Interviewer: The target is a WhiB family transcriptional regulator from Streptomyces chartreusis, or possibly one domain of it: MSGNHVALRGDWRSSAACTRPGVDFGIFFAPPRGRVPRAWDRRAKAVCASCPVARECLTVALDNREATGVWGGRTPKERRSLLKRRKDSGRGL

The starting binder is a nanobody, numbered sequentially along its chain: QVQLVETGGGLVQPGGSLRLSCTASGFTVSDNIMTWYRQAPGKQRELVAVIQTSGDETNYTDSVRGRFTISRDNTKNMVYLQMNSLKPEDTAVYYCNVFFSNSWGQGTQVTVSS

In silico complex, binder last:
């Protein structure tokens, strides 16, 4: 199936947990100043844990090299590590 | 057919203001999380601002917080980025997109220079 049929309204995007009413989008981003709480990502990861399309979300974030935010349950630091492991050999995680 | 067209870029002096517009067709802006990204020469594209599907919940990258404001007009199916107190570091091509999209348009160039 070609991807250009409904490119921006892929079936999986409408199922993403972070688009649900009442979800505070700010929880997905580290606080803006130097006193970043160690568990700043905890609420975002809880939302992503209930997300039926977290894998698809993570794939998009890795493909786009997203530098900020929790995507698919992974922080920027975790995604940088995943990208390095995938590039090195294609070995499974 | 889904399209996003960015306009409003230009050359401006430091301390100046610009308002970028994003015209959406083929989908409804109010049903989607909408974003602005930017890409400076030689750098990775970075998320600048995001606006949630409901209410006026927004978030910004640190470097623009307090200076940039994302908004939308659902009756016109448009998204805006108001950029105030512009700095040379804000020089970039700016892109509007739907959250989770890896398809990018042409963008609009913003140049902040004396």
């Amino acid at each position: 199936m070609s991807g250009n049929h409904v490119a921006l309204r892929g079936d999986w995007r409408s199922s993403a947990a972070c688009t649900r009413p009442g979800v505070d989008f700010g929880i997905f981003f580290a606080p803006p100043r130097g006193r970043v709480p160690r568990a700043w990502d905890r609420r975002a990861k809880a939302v992503c844990a209930s997300c039926p399309v977290a894998r698809e979300c993570l794939t998009v974030a890795l493909d786009n090299r997203e530098a900020t935010g929790v995507w698919g349950g992974r922080t920027p630091k975790e995604r940088r590590s995943l990208l390095k492991r995938r590039k090195d050999s294609g070995r499974g995680l | 057919q889904v399209q996003l067209v960015e306009t409003g870029g230009g050359l401006v002096q430091p301390g100046g203001s610009l308002r970028l517009s994003c015209t959406a067709s083929g989908f409804t802006v109010s049903d989607n999380i909408m974003t602005w990204y930017r890409q400076a020469p030689g750098k990775q594209r970075e998320l600048v601002a995001v606006i949630q599907t409901s209410g006026d919940e927004t978030n910004y990258t640190d470097s623009v917080r307090g200076r940039f404001t994302i908004s939308r007009d659902n009756t016109k199916n448009m998204v805006y980025l108001q950029m105030n107190s512009l700095k040379p570091e804000d020089t970039a091509v700016y892109y509007c997109n739907v959250f989770f999209s890896n398809s990018w348009g042409q963008g609009t160039q913003v140049t902040v220079s004396s």

What does the site look like?

Designer: On the target, it includes helical residues such as Trp12, Arg13, Cys18, Phe25 and Asn64, and loop residues such as Val23, Phe29 and Trp71. Every structure and outcome here is a computational prediction, with no assay behind it. The starting nanobody has no reliable pose. Each variant is built on the incumbent, the best design so far, and compared with it.

Interviewer: What does I33Y do in CDR1?

Designer: Computed binding goes down. Neither the isoleucine nor the larger tyrosine gives a dependable pose, so contacts cannot explain the drop. The starting design remains the incumbent.

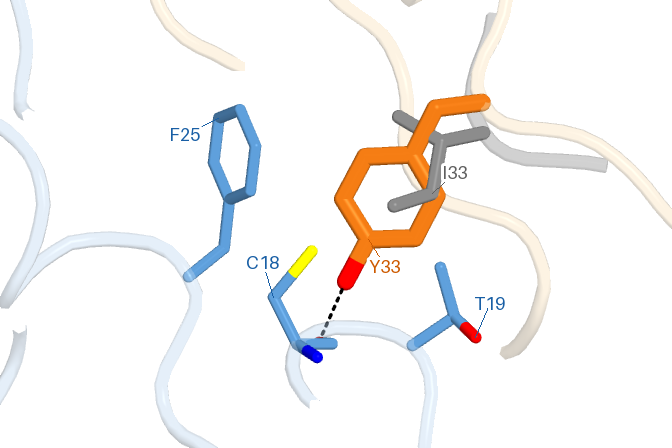
I33Y near target Cys18, Thr19 and Phe25, with the old side chain gray, the new one orange and target residues blue. Each close-up shows one of several predicted models, with close polar atoms joined by dashes; some don't hold up in repeat predictions, and the text doesn't count them.

Interviewer: And V50M with Q52Y, both in CDR2?

Designer: The pair lowers computed binding and is discarded. Both edits add bulk, but the binder's placement is still uncertain, and I cannot separate their effects.

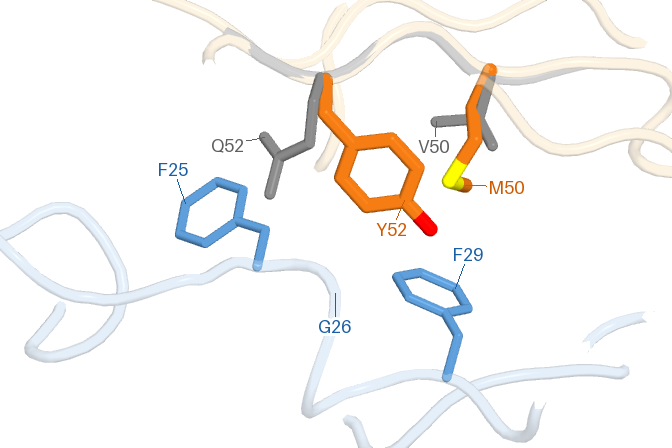
Q52Y and V50M near target Phe25, Gly26 and Phe29, with the old binder laid onto the new pose.

Interviewer: How about N32W in CDR1 together with F100L in CDR3?

Designer: Computed binding goes up, and this becomes the incumbent. A well-defined pose now appears. The binder's Trp32 lies against target Leu8, Asp11, Arg13 and Ser14. Its Leu100 nestles among target Trp12, Arg13, Cys57 and Trp71, with a backbone hydrogen bond to Arg13. Leucine plausibly suits that largely hydrophobic pocket, though this variant alone cannot divide the credit.

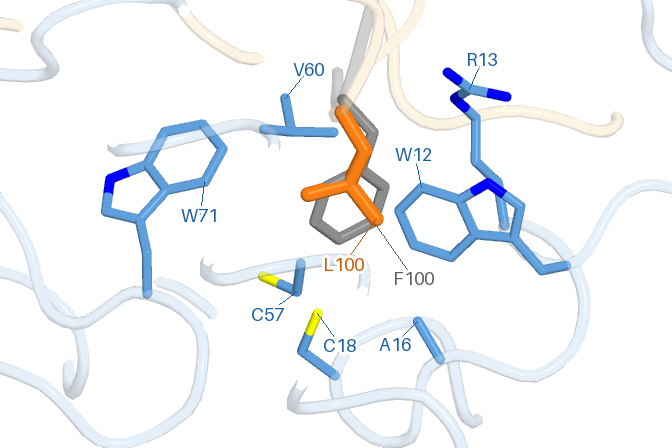
F100L among target Trp12, Arg13, Cys57, Val60 and Trp71.

Interviewer: What happens with F99K, also in CDR3?

Designer: Computed binding goes down, so Phe99 stays. Its ring rests on target Cys18, Phe25 and Trp71, whereas lysine leaves the pose unresolved. A flexible, charged side chain is probably a poor substitute in those nonpolar surroundings.

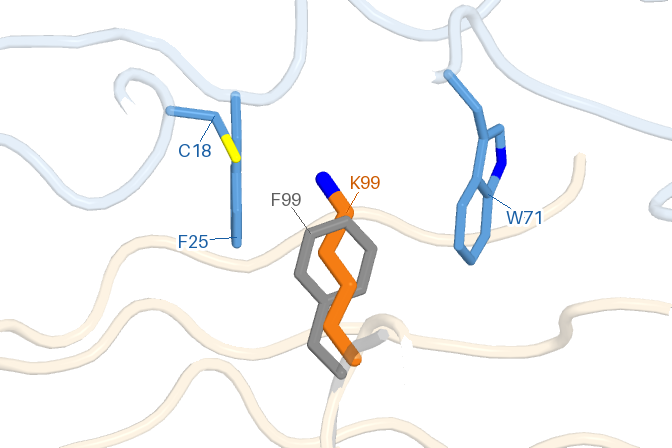
F99K near target Cys18, Phe25 and Trp71.

Interviewer: Suppose I33L is combined with L100D.

Designer: Computed binding goes down sharply, and neither edit is kept. In the incumbent, Ile33 touches target Thr19 and Phe25 while Leu100 occupies its pocket; the variant has no trustworthy pose. I suspect the cost of burying aspartate's charge by the target's tryptophans, but the changed shape at 33 could also contribute.

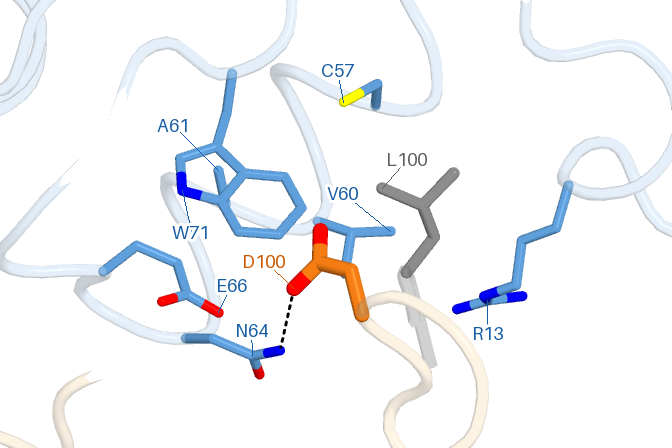
L100D near target Arg13, Cys57, Val60 and Trp71.

Interviewer: What about W32F?

Designer: Computed binding holds about level, and the incumbent keeps Trp32. Phenylalanine still meets target Leu8 and Arg13 but gives up Asp11 and Ser14. Those extra contacts seem to matter little, and the smaller aromatic ring serves about as well.

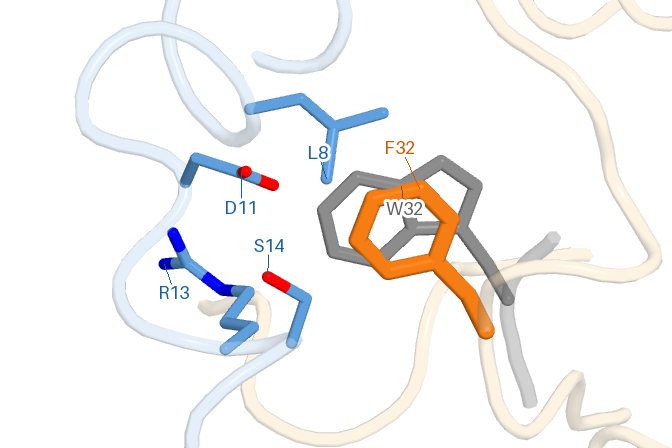
W32F beside target Leu8, Asp11, Arg13 and Ser14.

Interviewer: Over in CDR2, what does N59Y do?

Designer: It sends computed binding up and is carried forward. The binder's Asn59 only grazes target Phe25, Gly26 and Phe29, while tyrosine settles against all three. A broad ring likely suits this patch because it can meet both phenylalanines and lie close over the glycine, which has no side chain in the way.

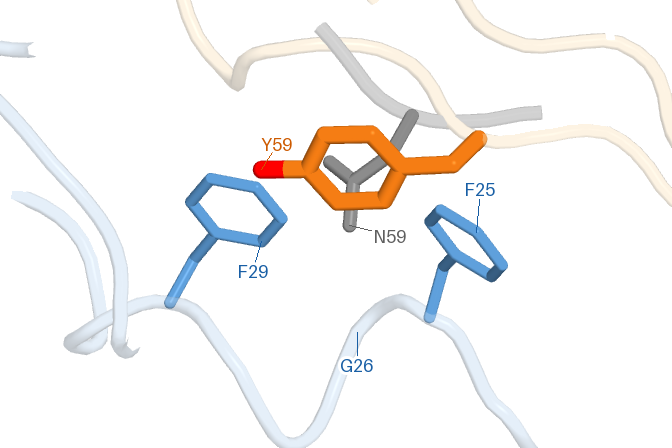
N59Y beside target Phe25, Gly26 and Phe29.

Interviewer: And F99G?

Designer: There is a large drop in computed binding, so the incumbent stands. Phe99 contacts target Cys18, Thr19, Phe25 and Trp71, and with glycine the binder has no settled placement. Glycine removes the ring and may loosen the loop too. Together with the lysine result, this suggests that the ring anchors the interface.

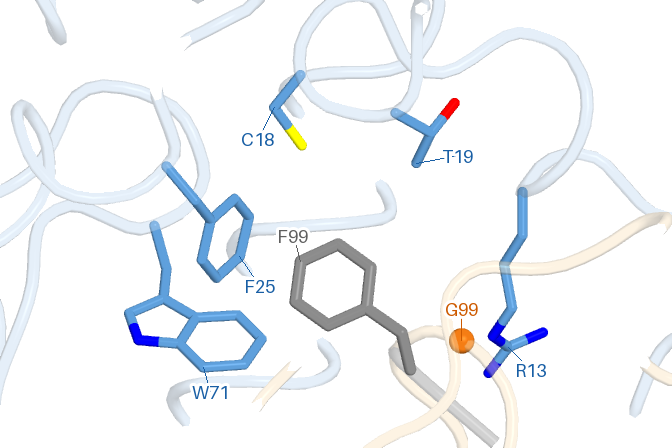
F99G near target Cys18, Thr19, Phe25 and Trp71.

Interviewer: How does Q52K fare?

Designer: Computed binding goes up, and Lys52 joins the incumbent. The glutamine leans on target Phe25; the lysine instead makes a hydrogen bond to the backbone of target Val23. Exposed carbonyl oxygens in a loop are good partners for lysine's positive tip, which may explain the gain.

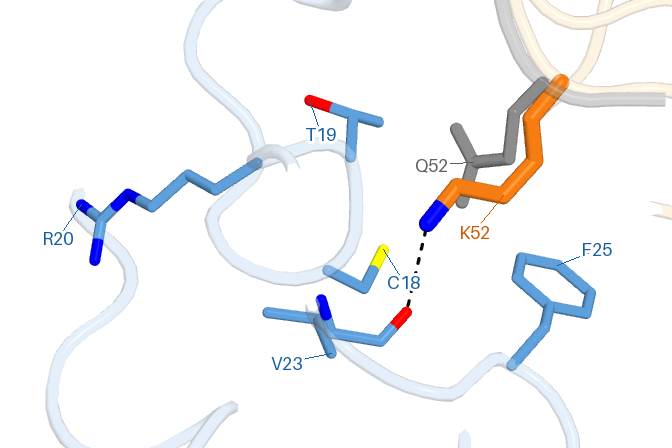
Q52K near target Cys18, Thr19, Arg20, Val23 and Phe25.

Interviewer: What does L100I do?

Designer: It brings computed binding down, and Leu100 is retained. Isoleucine preserves the backbone hydrogen bond to target Arg13 and the contacts with Trp12 and Cys57. It picks up Val60 but no longer packs against Arg13 or Trp71. The two side chains are equal in size, so branching closer to the backbone probably fits this pocket less well.

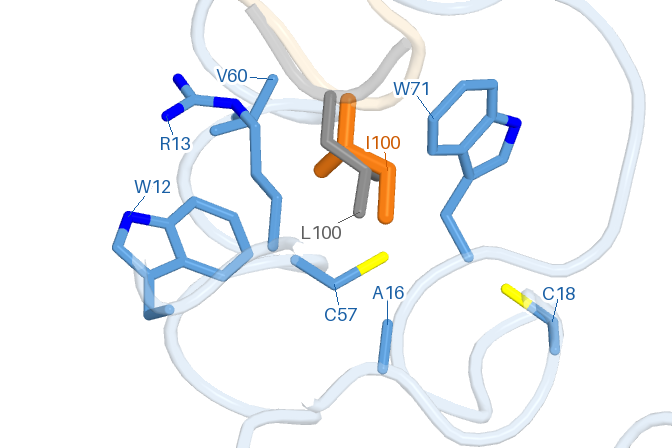
L100I among target Trp12, Arg13, Cys57, Val60 and Trp71.

Interviewer: And S101E, next door?

Designer: Computed binding is essentially unchanged, so Ser101 stays. Both residues hydrogen-bond to target Asn64 through their backbone. Glutamate adds a salt bridge to target Arg13 and a contact with Val6. Elsewhere, binder Lys52 gains a hydrogen bond to the target's Cys18 backbone, while binder Val2 loses touch with target Leu8. The salt bridge may only repay the cost of stripping water from its charges.

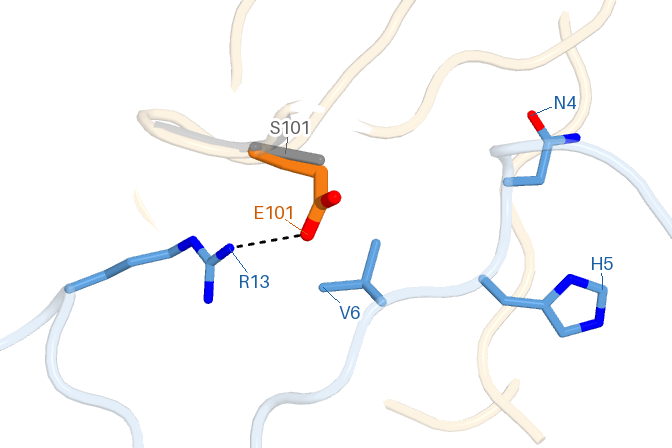
S101E near target Asn4, His5, Val6 and Arg13.

Interviewer: What comes of Y59L?

Designer: Computed binding goes down, and the tyrosine remains. Leucine reaches only target Phe29, losing Phe25 and Gly26, so being hydrophobic is apparently not enough to cover this patch. The binder's Glu57 also ends up near target Asp24, and those like charges may add a penalty.

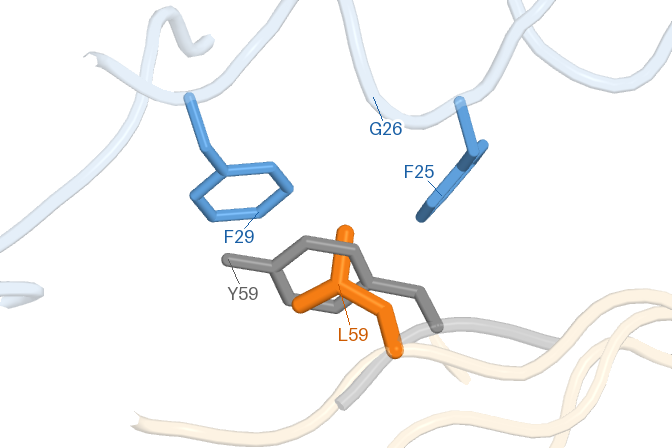
Y59L beside target Phe25, Gly26 and Phe29.

Interviewer: Take I33V together with D56N in CDR2.

Designer: Up goes computed binding, and both edits enter the incumbent. Valine touches target Thr19, as isoleucine does just before the edit, and neither aspartate nor asparagine at 56 has a lasting contact. Nearby, binder Lys52 gains a hydrogen bond to the target's Cys18 backbone, and binder Glu57 now rests on target Pro21. A smaller side chain or one less negative charge might let CDR2 sit closer, but neither edit is isolated.

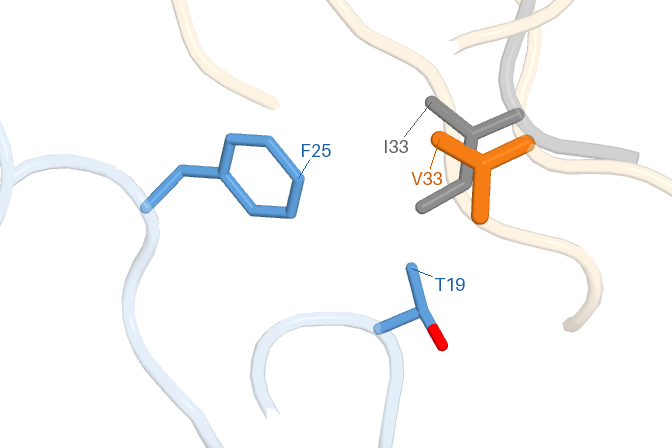
I33V near target Thr19 and Phe25.

Interviewer: What about D31S in CDR1 with Y59N?

Designer: With these two, computed binding goes down, and both are dropped. Binder position 31 makes no consistent contact in either form. Asn59 keeps target Phe25 but loses Gly26 and Phe29. Since this reverses the earlier gain from N59Y, the missing ring is the likelier cause, though D31S may contribute.

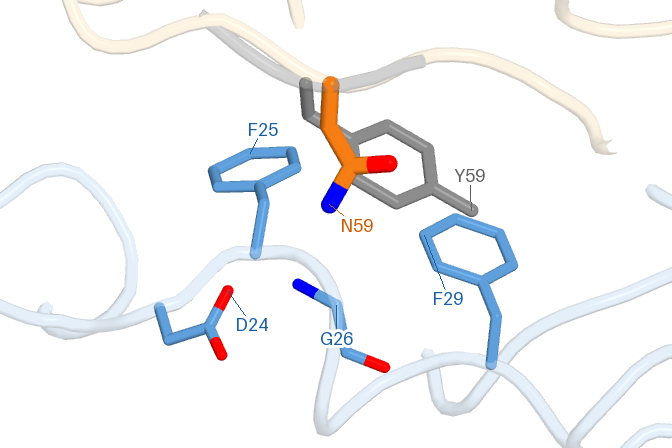
Y59N near target Asp24, Phe25, Gly26 and Phe29.

Interviewer: And E57K in CDR2 with N102T in CDR3?

Designer: Computed binding stays about where it is, as does the incumbent. Binder Glu57 lies against target Pro21 and hydrogen-bonds to the Gly22 backbone, whereas lysine merely brushes Pro21. At binder position 102, threonine trades asparagine's hydrogen bond to target Asp63 for contact with Val60. Either these interactions matter little or the changes offset each other.

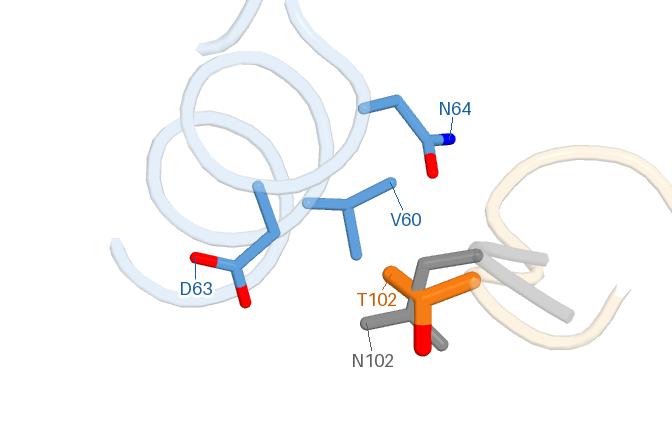
N102T near target Val60, Asp63 and Asn64.

Interviewer: How does D31N with L100F turn out?

Designer: Computed binding goes down, and the pair is set aside. Binder position 31 again has no stable partner. Phe100 keeps all of leucine's contacts and adds target Ala16, but the neighboring binder Phe99 loses target Cys18. The larger ring may crowd that anchor, although I cannot exclude an effect of D31N.

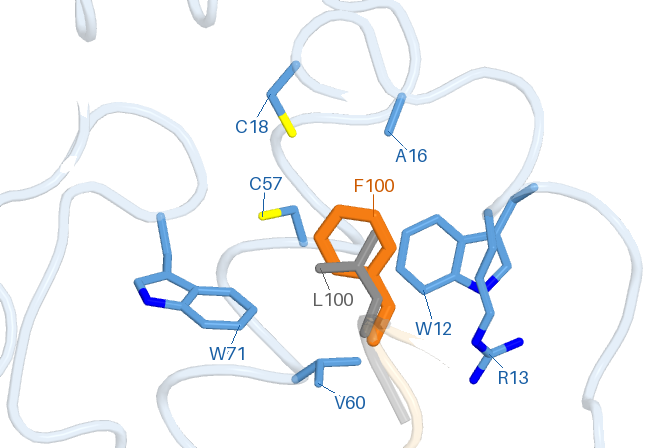
L100F among target Trp12, Arg13, Ala16, Cys57 and Trp71.

Interviewer: Which design comes out best overall?

Designer: The one carrying N32W, I33V, Q52K, D56N, N59Y and F100L. Its computed binding is far above that of the starting design, and its modelled interface is confident.

Its sequence is: QVQLVETGGGLVQPGGSLRLSCTASGFTVSDWVMTWYRQAPGKQRELVAVIKTSGNETYYTDSVRGRFTISRDNTKNMVYLQMNSLKPEDTAVYYCNVFLSNSWGQGTQVTVSS

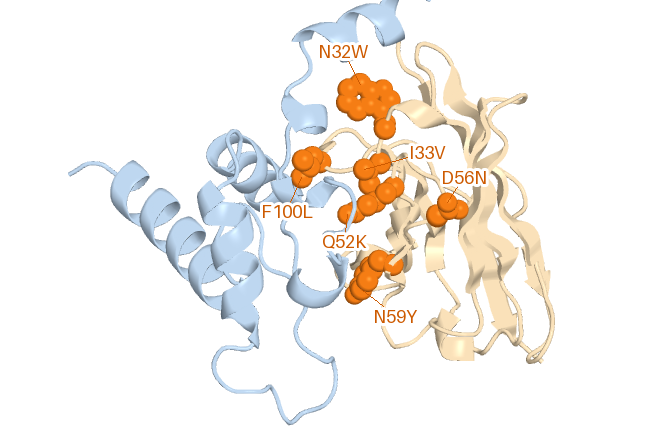
The final complex, with the target pale blue, the binder pale orange and side chains that differ from the start as orange spheres.

Interviewer: So what does this target want from a binder?

Designer: The predictions favor a hydrophobic core in CDR3: Phe99 against target Cys18, Thr19, Phe25 and Trp71, and Leu100 in the pocket of Trp12, Arg13, Cys57 and Trp71. In CDR2, they favor Tyr59 across target Phe25, Gly26 and Phe29, and Lys52, which in the final model hydrogen-bonds to the target backbone at Cys18, Arg20 and Val23. In CDR1, either tryptophan or phenylalanine serves at 32 beside target Arg13, and a compact valine fits at 33, though its gain comes paired with D56N.

The framework contributes contacts too, with Tyr37 on target Glu66, Leu47 on Phe29 and Trp104 on Asn64, but no variant probes them.

The predictions argue against removing the ring at 59 or 99, against isoleucine at 100 and tyrosine at 33, and, less certainly, against aspartate or phenylalanine at 100. An added salt bridge at 101 brings no clear computed gain. Here, the fit of a side chain appears to matter more than how many neighbors it touches.